# An antibody Fv against a viral fibrinogen C-terminal domain-containing protein

## The starting interface

The starting design was an antibody Fv whose heavy and light chains met over a helical stretch and adjoining loop of the target, a fibrinogen C-terminal domain-containing protein from a viral metagenome (possibly one domain of it). All structures and effects described here came from computation, not experiment.

Target sequence: MSRGAGRGNVIIDSLPDNKYKVSDVDNAGDPEYCGFLHASGGWYIIEITGGTEYRYAKGDADYATNWTGRAELSYGYYSETF

Starting design: VH: QVQLVQSGAEVKKPGSSVKVSCKASGGTFGNDAISWVRQAPGQGLEWMGWIKPYSGYTNYAQKFQGRVIITADESSNTAYMELNSLKSEDTAVYYCAKNPHDSEYGANVLLPGVFDIWGQGTMVTVSS VL: DIVLTQTPLSLPVSLGDQASISCRSSQSLLNSDGINFLHWYLQKPGQSPKLLIYKASNRASGVPDRFSGSGSGTDFTLKISRVEAEDLGVYFCSQHQLGGSTTFGAGTKLELK

Modelled complex:
Amino acid sequence: MSRGAGRGNVIIDSLPDNKYKVSDVDNAGDPEYCGFLHASGGWYIIEITGGTEYRYAKGDADYATNWTGRAELSYGYYSETF
Amino acid sequence: QVQLVQSGAEVKKPGSSVKVSCKASGGTFGNDAISWVRQAPGQGLEWMGWIKPYSGYTNYAQKFQGRVIITADESSNTAYMELNSLKSEDTAVYYCAKNPHDSEYGANVLLPGVFDIWGQGTMVTVSS
Amino acid sequence: DIVLTQTPLSLPVSLGDQASISCRSSQSLLNSDGINFLHWYLQKPGQSPKLLIYKASNRASGVPDRFSGSGSGTDFTLKISRVEAEDLGVYFCSQHQLGGSTTFGAGTKLELK
């Protein structure tokens, strides 16, 4: 796609490999879990307690195993995890 | 360093209930699960269930479902295990045990069912 | 439930001997990422269990390097290269099913001849 003259490369510089995509959701109970996977194999999982409290776990490998064991991970606040 | 200190020994009659406490000392439970494990005299170890103290979420071994209630009080850094409808077969030492926080073993390390810190144990004797 | 079978149930040794304890699982403990959730504990008389090895082969903090764990799938081994008096007691293996429960082996008593 061509760009207009005098405009910057804002959207094209946002590469897909820098994005996490939702991979799995478990919303059958409380807590709820949402798993996010990056093309590199990096991941994070959100534990949502009472619909209002969000805590995070992250890793750079073994997403499938950690998703299966999601209820058993140590979750921390965003600033503690990232 | 967190230490787990449990309540004292108890003698109970069949049909009654027992509630054992497990208090974190020198720190808090943090975000880590607390498990309860028992050991009958001269026998092996038997896992009963776990709790995440901050959310109150529990998971019980099927054998104890309906008889065990695990709770936690974050303000006092104390977890509790209550076992109802006691039988003589429930005579055992009851331990609380803590899963390690993943940062202590490196990020990205899932450690399910690993118990690195144990309470001293609480003897519960059930006799007529 | 997954059954863990430990052999031997009693292992008499002299100090300085090499010791080897087996733990066999009724089902494979190998997860899709090549991880075995199989752990080893030592319980000395009158004490709580102490973690020795986690995930089949990783020594817990403060555990001497004379302890080693190995194995995968259904067959696991704990080895002590040179038994010391402080190593005497009952050794338990344990396993954990993700999203499920923990079970323990019946124990192996390491004792002096």

Binder residues carry the prefix H: or L: and are numbered sequentially along each chain; unprefixed residues belong to the target. Glu72 was central, lying against H:Trp50 and hydrogen-bonding with L:His96 and the L:Gly99 backbone. H:Leu110 covered Thr65, Asn66, Glu72 and Leu73, while H:Lys52 formed a salt bridge with Glu47. On one flank, H:Asn31 and H:Asp32 reached Arg55, Ser74 and Tyr75; on the other, L:Asp33 hydrogen-bonded to Thr65, close to the like-charged Asp62. Each step was compared with the parent, the best design up to that point.

## The light-chain edge and heavy-chain periphery

Step 1 combined L:p.Asp33Tyr, L:p.Gly99Lys and L:p.Gly100Lys. Modelled with the target, the variant was seemingly a much weaker binder. It could not be placed reliably, so its contacts were unknown. Both glycines had been near Glu72, and long side chains may have crowded that site despite their complementary charge.

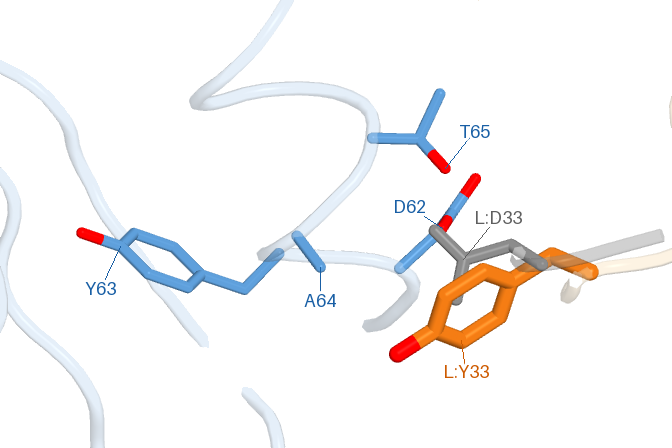
L:p.Asp33Tyr beside Asp62 to Thr65, with the old side chain gray, the new one orange and target residues blue. Only one of the repeated predictions is pictured each time, with dashes for its possible hydrogen bonds; only those that persist from model to model count as bonds in the text.

In step 2, L:p.Asp33Thr with L:p.Phe37Arg was predicted to be unfavorable. Again no dependable pose emerged. Both original residues had rested against Thr65, and exchanging an aromatic ring for a charged group may have cost more than removing the acid near Asp62 could repay.

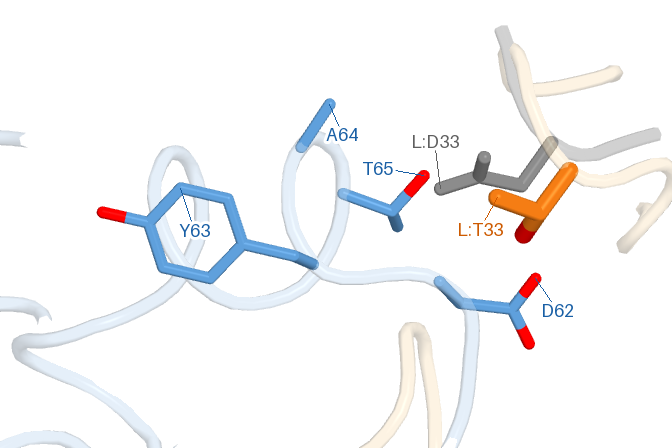
L:p.Asp33Thr laid onto the parent's pose, near Asp62 to Thr65.

Adding H:p.Asn31Phe and H:p.Asp32Gln in step 3 was expected to leave binding about the same. The ring lay against Arg55 and Tyr75 to Tyr77, replacing the asparagine's hydrogen bonds to Arg55 and the Tyr75 backbone. H:Gln32 kept the bond to Ser74, while H:Tyr54 lost contact with Arg55. Gains and losses apparently cancelled.

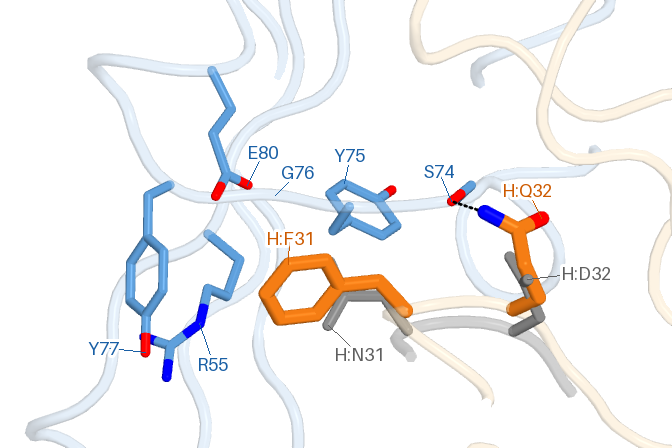
H:p.Asn31Phe and H:p.Asp32Gln with Arg55, Ser74 to Tyr77 and Glu80.

Step 4 introduced H:p.Ser55Thr and H:p.Asn108Leu, giving, by the model's reckoning, a weaker binder than the parent. The original residues had only grazed Thr49 and Lys58, respectively, and the variant's placement was uncertain, so the contacts offered no explanation.

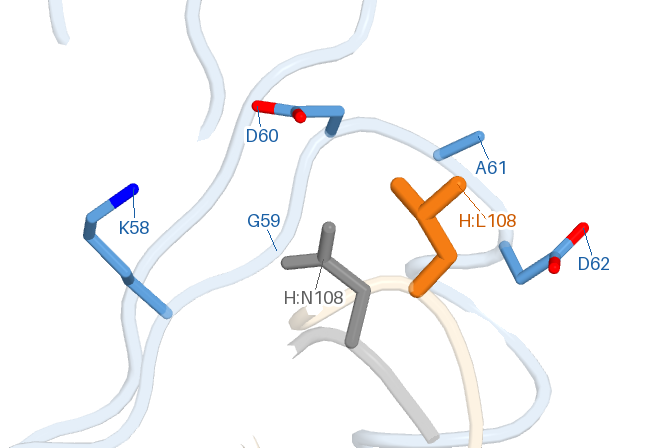
H:p.Asn108Leu near Lys58 to Asp62.

## CDR-H3 along Leu73 and Ser74

The step 5 variant, H:p.Leu110Asp with L:p.Ser32Asp, was seemingly a weaker binder when modelled, and had no trustworthy pose. The leucine had covered Glu72 and Leu73, where a carboxylate would probably face both repulsion and a desolvation cost. The other new acid replaced a marginal contact with Ala64 and Thr65, near Asp62.

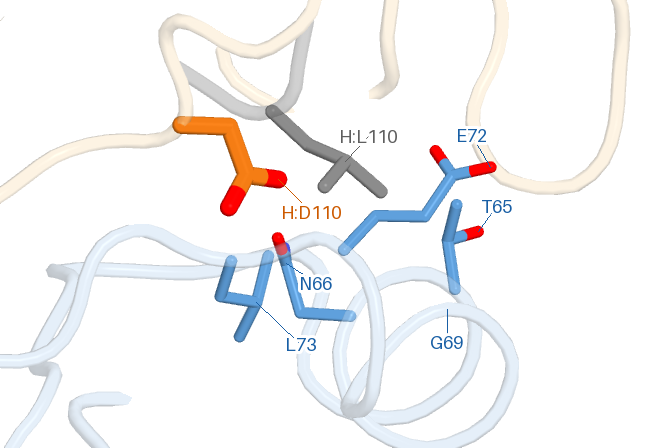
H:p.Leu110Asp among Thr65, Asn66, Gly69, Glu72 and Leu73.

Step 6 brought together H:p.Asn99Gln, H:p.Asp102Pro and H:p.Leu110Pro, a combination computed to be favorable. Positions 99 and 102 had made no persistent contact. In a shifted pose, the longer H:Gln99 hydrogen-bonded to Ser74 and the Glu72 backbone, and H:Pro102 lay along Ser74 to Gly76. H:Pro110 left the helix for Trp43 while keeping Leu73. H:Tyr54 gained Asp30, although H:Asn31 lost Arg55 and Tyr75. The prolines may have supplied nonpolar surface while stiffening the loop, but credit could not be divided. All three replacements were carried forward.

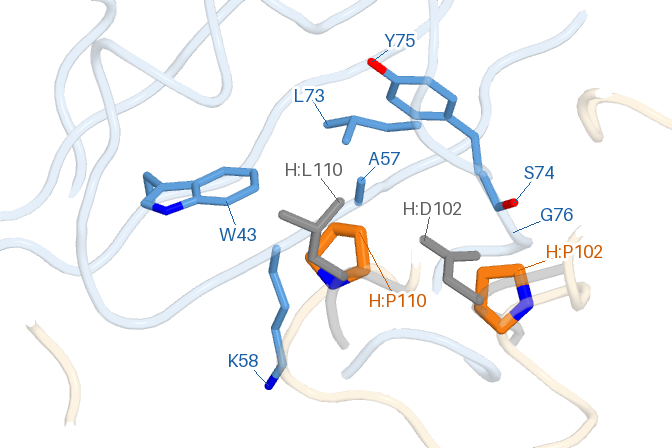
H:p.Leu110Pro and H:p.Asp102Pro with Trp43, Ala57, Lys58 and Leu73 to Gly76, the old binder laid onto the new pose.

In step 7, adding H:p.Ser103Tyr and H:p.Pro110Leu was expected to weaken binding. The tyrosine met Thr81 where serine had met Glu80, and the restored leucine exchanged Trp43 for Asn66. The pose moved, separating H:Tyr54 from Asp30 and returning L:Asp33 to Asp62, a likely source of repulsion.

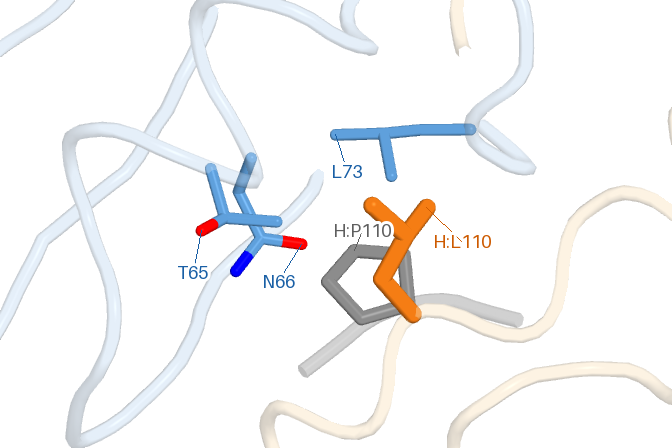
H:p.Pro110Leu with Thr65, Asn66 and Leu73, the old binder laid onto the new pose.

The model judged step 8, H:p.Gln99Ile with H:p.Pro110Tyr, a weaker binder than the parent. Isoleucine still touched Ser74 but could not reproduce the glutamine's hydrogen bonds. Tyrosine, despite its size, lost Trp43 and scarcely reached Leu73. Either loss could have accounted for the decline.

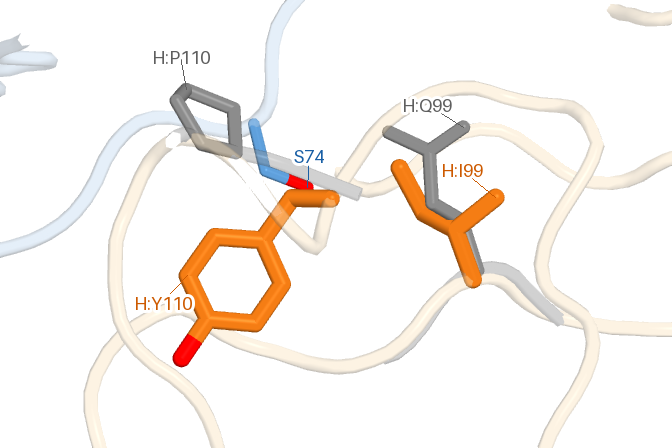
H:p.Pro110Tyr and H:p.Gln99Ile with Ser74, the old binder laid onto the new pose.

Step 9 paired H:p.Pro102Ser with L:p.Asn31Asp, and the modelled variant appeared to bind much more weakly. Serine only brushed Lys58 and Ser74, giving up the proline's broad contact. L:Asp31, replacing an asparagine just within reach of Asp62, hydrogen-bonded to Thr65, as did L:Asp33. However, the shifted pose put L:Asp33 near Asp62 and pulled H:Tyr54 from Asp30 and Pro31. The new bonds apparently did not compensate.

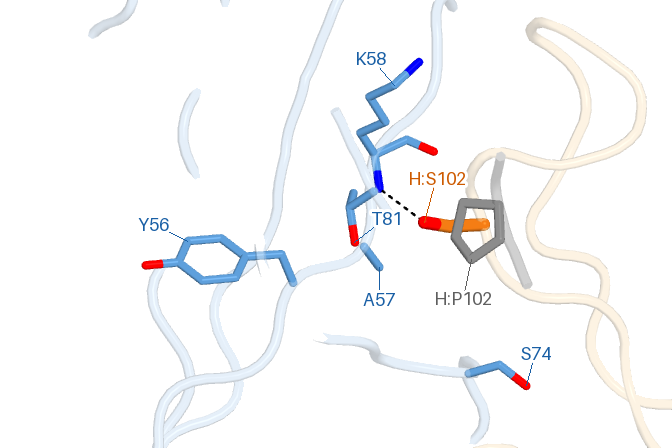
H:p.Pro102Ser with Tyr56 to Lys58, Ser74 and Thr81, the old binder laid onto the new pose.

For step 10, H:p.Gln99Asn, H:p.Pro102Asp and H:p.Asp116Gly were together predicted to be strongly unfavorable. No reliable pose was found. The reversions removed side chains that had engaged Ser74, a plausible cause, although H:Asp116, without lasting target contact, might have supported the loop's shape.

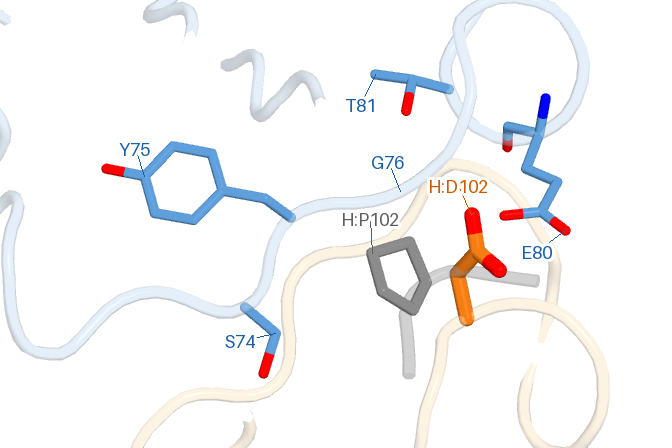
H:p.Pro102Asp laid onto the parent's pose, near Ser74 to Gly76, Glu80 and Thr81.

## The acidic flanks and the loops between them

Adding H:p.Asn31Lys and L:p.Asp33Asn in step 11 was expected to tighten binding. H:Asn31 had hydrogen-bonded to Glu47 in the parent; the longer lysine instead bonded to Thr49 and formed a salt bridge with Glu53. L:Asn33 kept the aspartate's contact with Ala61 without its charge. Both replacements made the binder less negative opposite acidic surfaces, which may explain the gain, and both were retained.

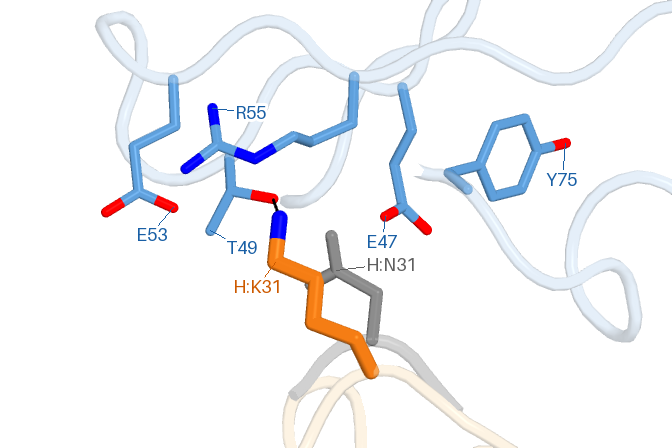
H:p.Asn31Lys with Glu47, Thr49, Glu53, Arg55 and Tyr75.

Step 12, H:p.Pro100Val with H:p.Val109Pro, yielded by the model's reckoning a stronger binder than the parent. Neither position changed partners: 100 kept its backbone hydrogen bond to Ser74, and 109 still skimmed Lys58. Nearby, H:Asn108 gained contact with Lys58 and a hydrogen bond to Asp60, while H:Pro102 lost Gly76 and L:Asn31 eased away from Asp62. The benefit was probably indirect, arising through loop shape. This variant became the parent.

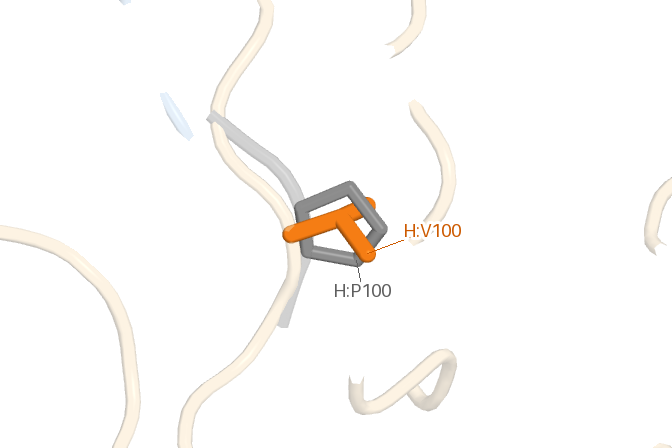
H:p.Pro100Val, with no target residue close enough to be drawn.

The step 13 variant carried H:p.Trp50Asn, H:p.Ala107Leu and L:p.Asn31Lys, and in the modelled complex was seemingly a far weaker binder. The original residues had engaged Ala71 and Glu72, Thr81, and Asp62, respectively; none of the new ones held a lasting contact. The pose shifted, and H:Gln99 and H:Val100 lost their bonds to the Glu72 backbone and Ser74. Removing the indole may have undermined the centre, and lysine found no salt bridge despite the neighboring acid.

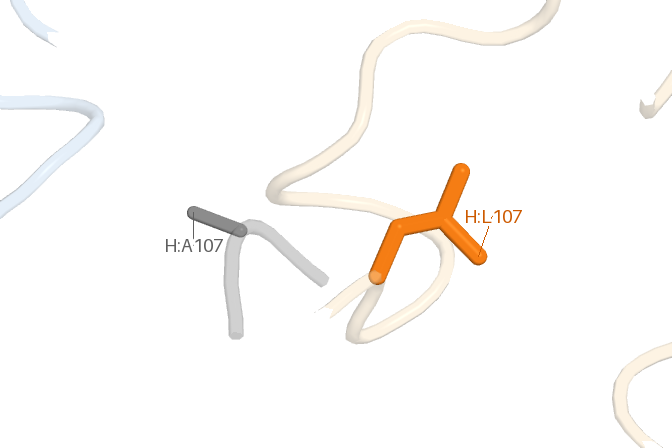
H:p.Ala107Leu, the old binder laid onto the new pose, with no target residue close enough to be drawn.

In step 14, H:p.Tyr57Ile with H:p.Pro102Asp was computed to be unfavorable. Isoleucine kept Ala71 but lost Pro31, a natural partner for an aromatic ring. H:Asp102 gave up Tyr75 and made a backbone hydrogen bond to Ser74, as H:His101 also bonded to that serine and H:Lys31 paired with Glu47. These gains apparently failed to offset the lost packing and the broken bonds from H:Trp50 to Glu72 and from H:Gln99 and H:Val100 to Ser74.

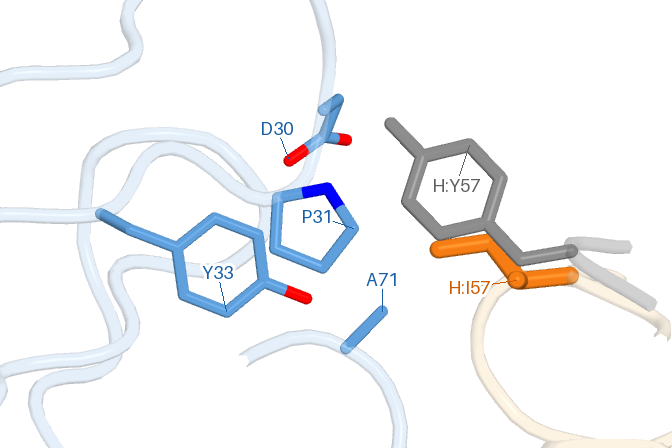
H:p.Tyr57Ile with Asp30, Pro31, Tyr33 and Ala71.

Adding H:p.Asp32Glu and H:p.Pro109Tyr in step 15 was expected to weaken binding greatly. The longer acid lost its hydrogen bond to Ser74. Tyrosine reached far more of the target than proline had, lying against Gly59 and Ala61 and bonding to Asp62, Asn66 and the Ala61 backbone. Yet H:Asn108 lost Asp60 and H:Pro112 lost Leu73, suggesting that these additions came at the expense of the loop's fit.

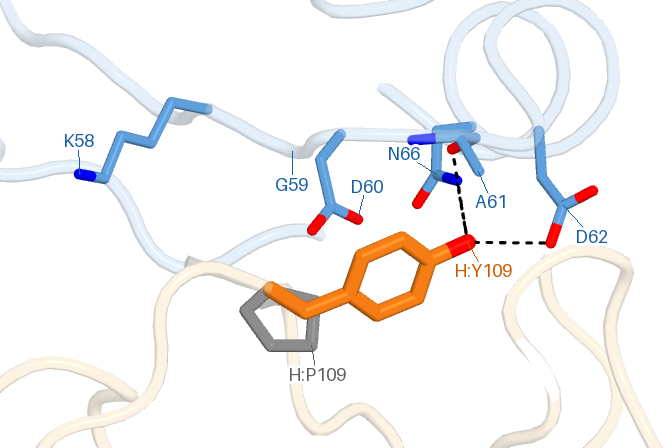
H:p.Pro109Tyr with Lys58 to Asp62 and Asn66.

Step 16 combined H:p.Lys31Phe, H:p.Tyr54Arg and L:p.His96Asn, which the model reckoned a much weaker binder than the parent. Phenylalanine lay against Arg55, surrendering the Glu53 salt bridge. H:Arg54 took over that bridge but left Pro31 and approached the like-charged Arg55. L:Asn96 lost the histidine's hold on Glu72, and contacts with Ser74 and Lys58 loosened. Since H:Phe31 had been tolerated in step 3, albeit in another background, the other replacements may have contributed substantially.

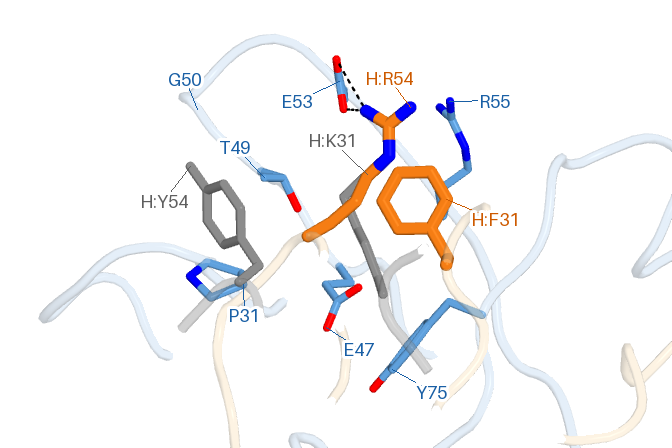
H:p.Lys31Phe and H:p.Tyr54Arg with Pro31, Glu47, Thr49, Gly50, Glu53, Arg55 and Tyr75.

## What the target wants from a binder

The best design was that of step 12, which had a confidently modelled interface and was predicted to bind far better than the start. It carried H:p.Asn31Lys, H:p.Asn99Gln, H:p.Pro100Val, H:p.Asp102Pro, H:p.Val109Pro, H:p.Leu110Pro and L:p.Asp33Asn.

Final design: VH: QVQLVQSGAEVKKPGSSVKVSCKASGGTFGKDAISWVRQAPGQGLEWMGWIKPYSGYTNYAQKFQGRVIITADESSNTAYMELNSLKSEDTAVYYCAKQVHPSEYGANPPLPGVFDIWGQGTMVTVSS VL: DIVLTQTPLSLPVSLGDQASISCRSSQSLLNSNGINFLHWYLQKPGQSPKLLIYKASNRASGVPDRFSGSGSGTDFTLKISRVEAEDLGVYFCSQHQLGGSTTFGAGTKLELK

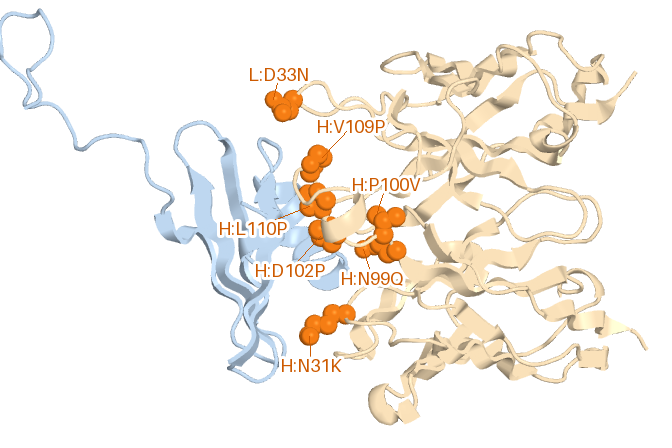
The whole final complex, with the target pale blue, the binder pale orange and side chains differing from the start as orange spheres.

Because replacements were always made in groups, individual preferences remained inferences. The predictions favored an interface centred on Ala71 to Tyr75. Glu72 was held by the hydrogen-bonding rings of H:Trp50 and L:His96, and Ser74 by H:Asp32, H:Gln99 and the H:Val100 backbone, with H:Lys52 bonding to the target backbone. Compact prolines suited H:102 against Tyr75 and H:110 against Trp43 and Leu73, while tyrosines at H:54 and H:57 covered Pro31. At the flanks, the predictions favored lysine at H:31 for Glu53 and neutral polar residues at H:108 and L:31 to L:33 beside Asp60 and Asp62.

They disfavored combinations that added acids near Asp62 or Leu73, placed arginine beside Arg55, removed the rings around Glu72, or put bulky side chains at H:103 and H:107 to H:110. Even variants with new contacts fared worse when the established fit around Glu72, Leu73 and Ser74 was disturbed.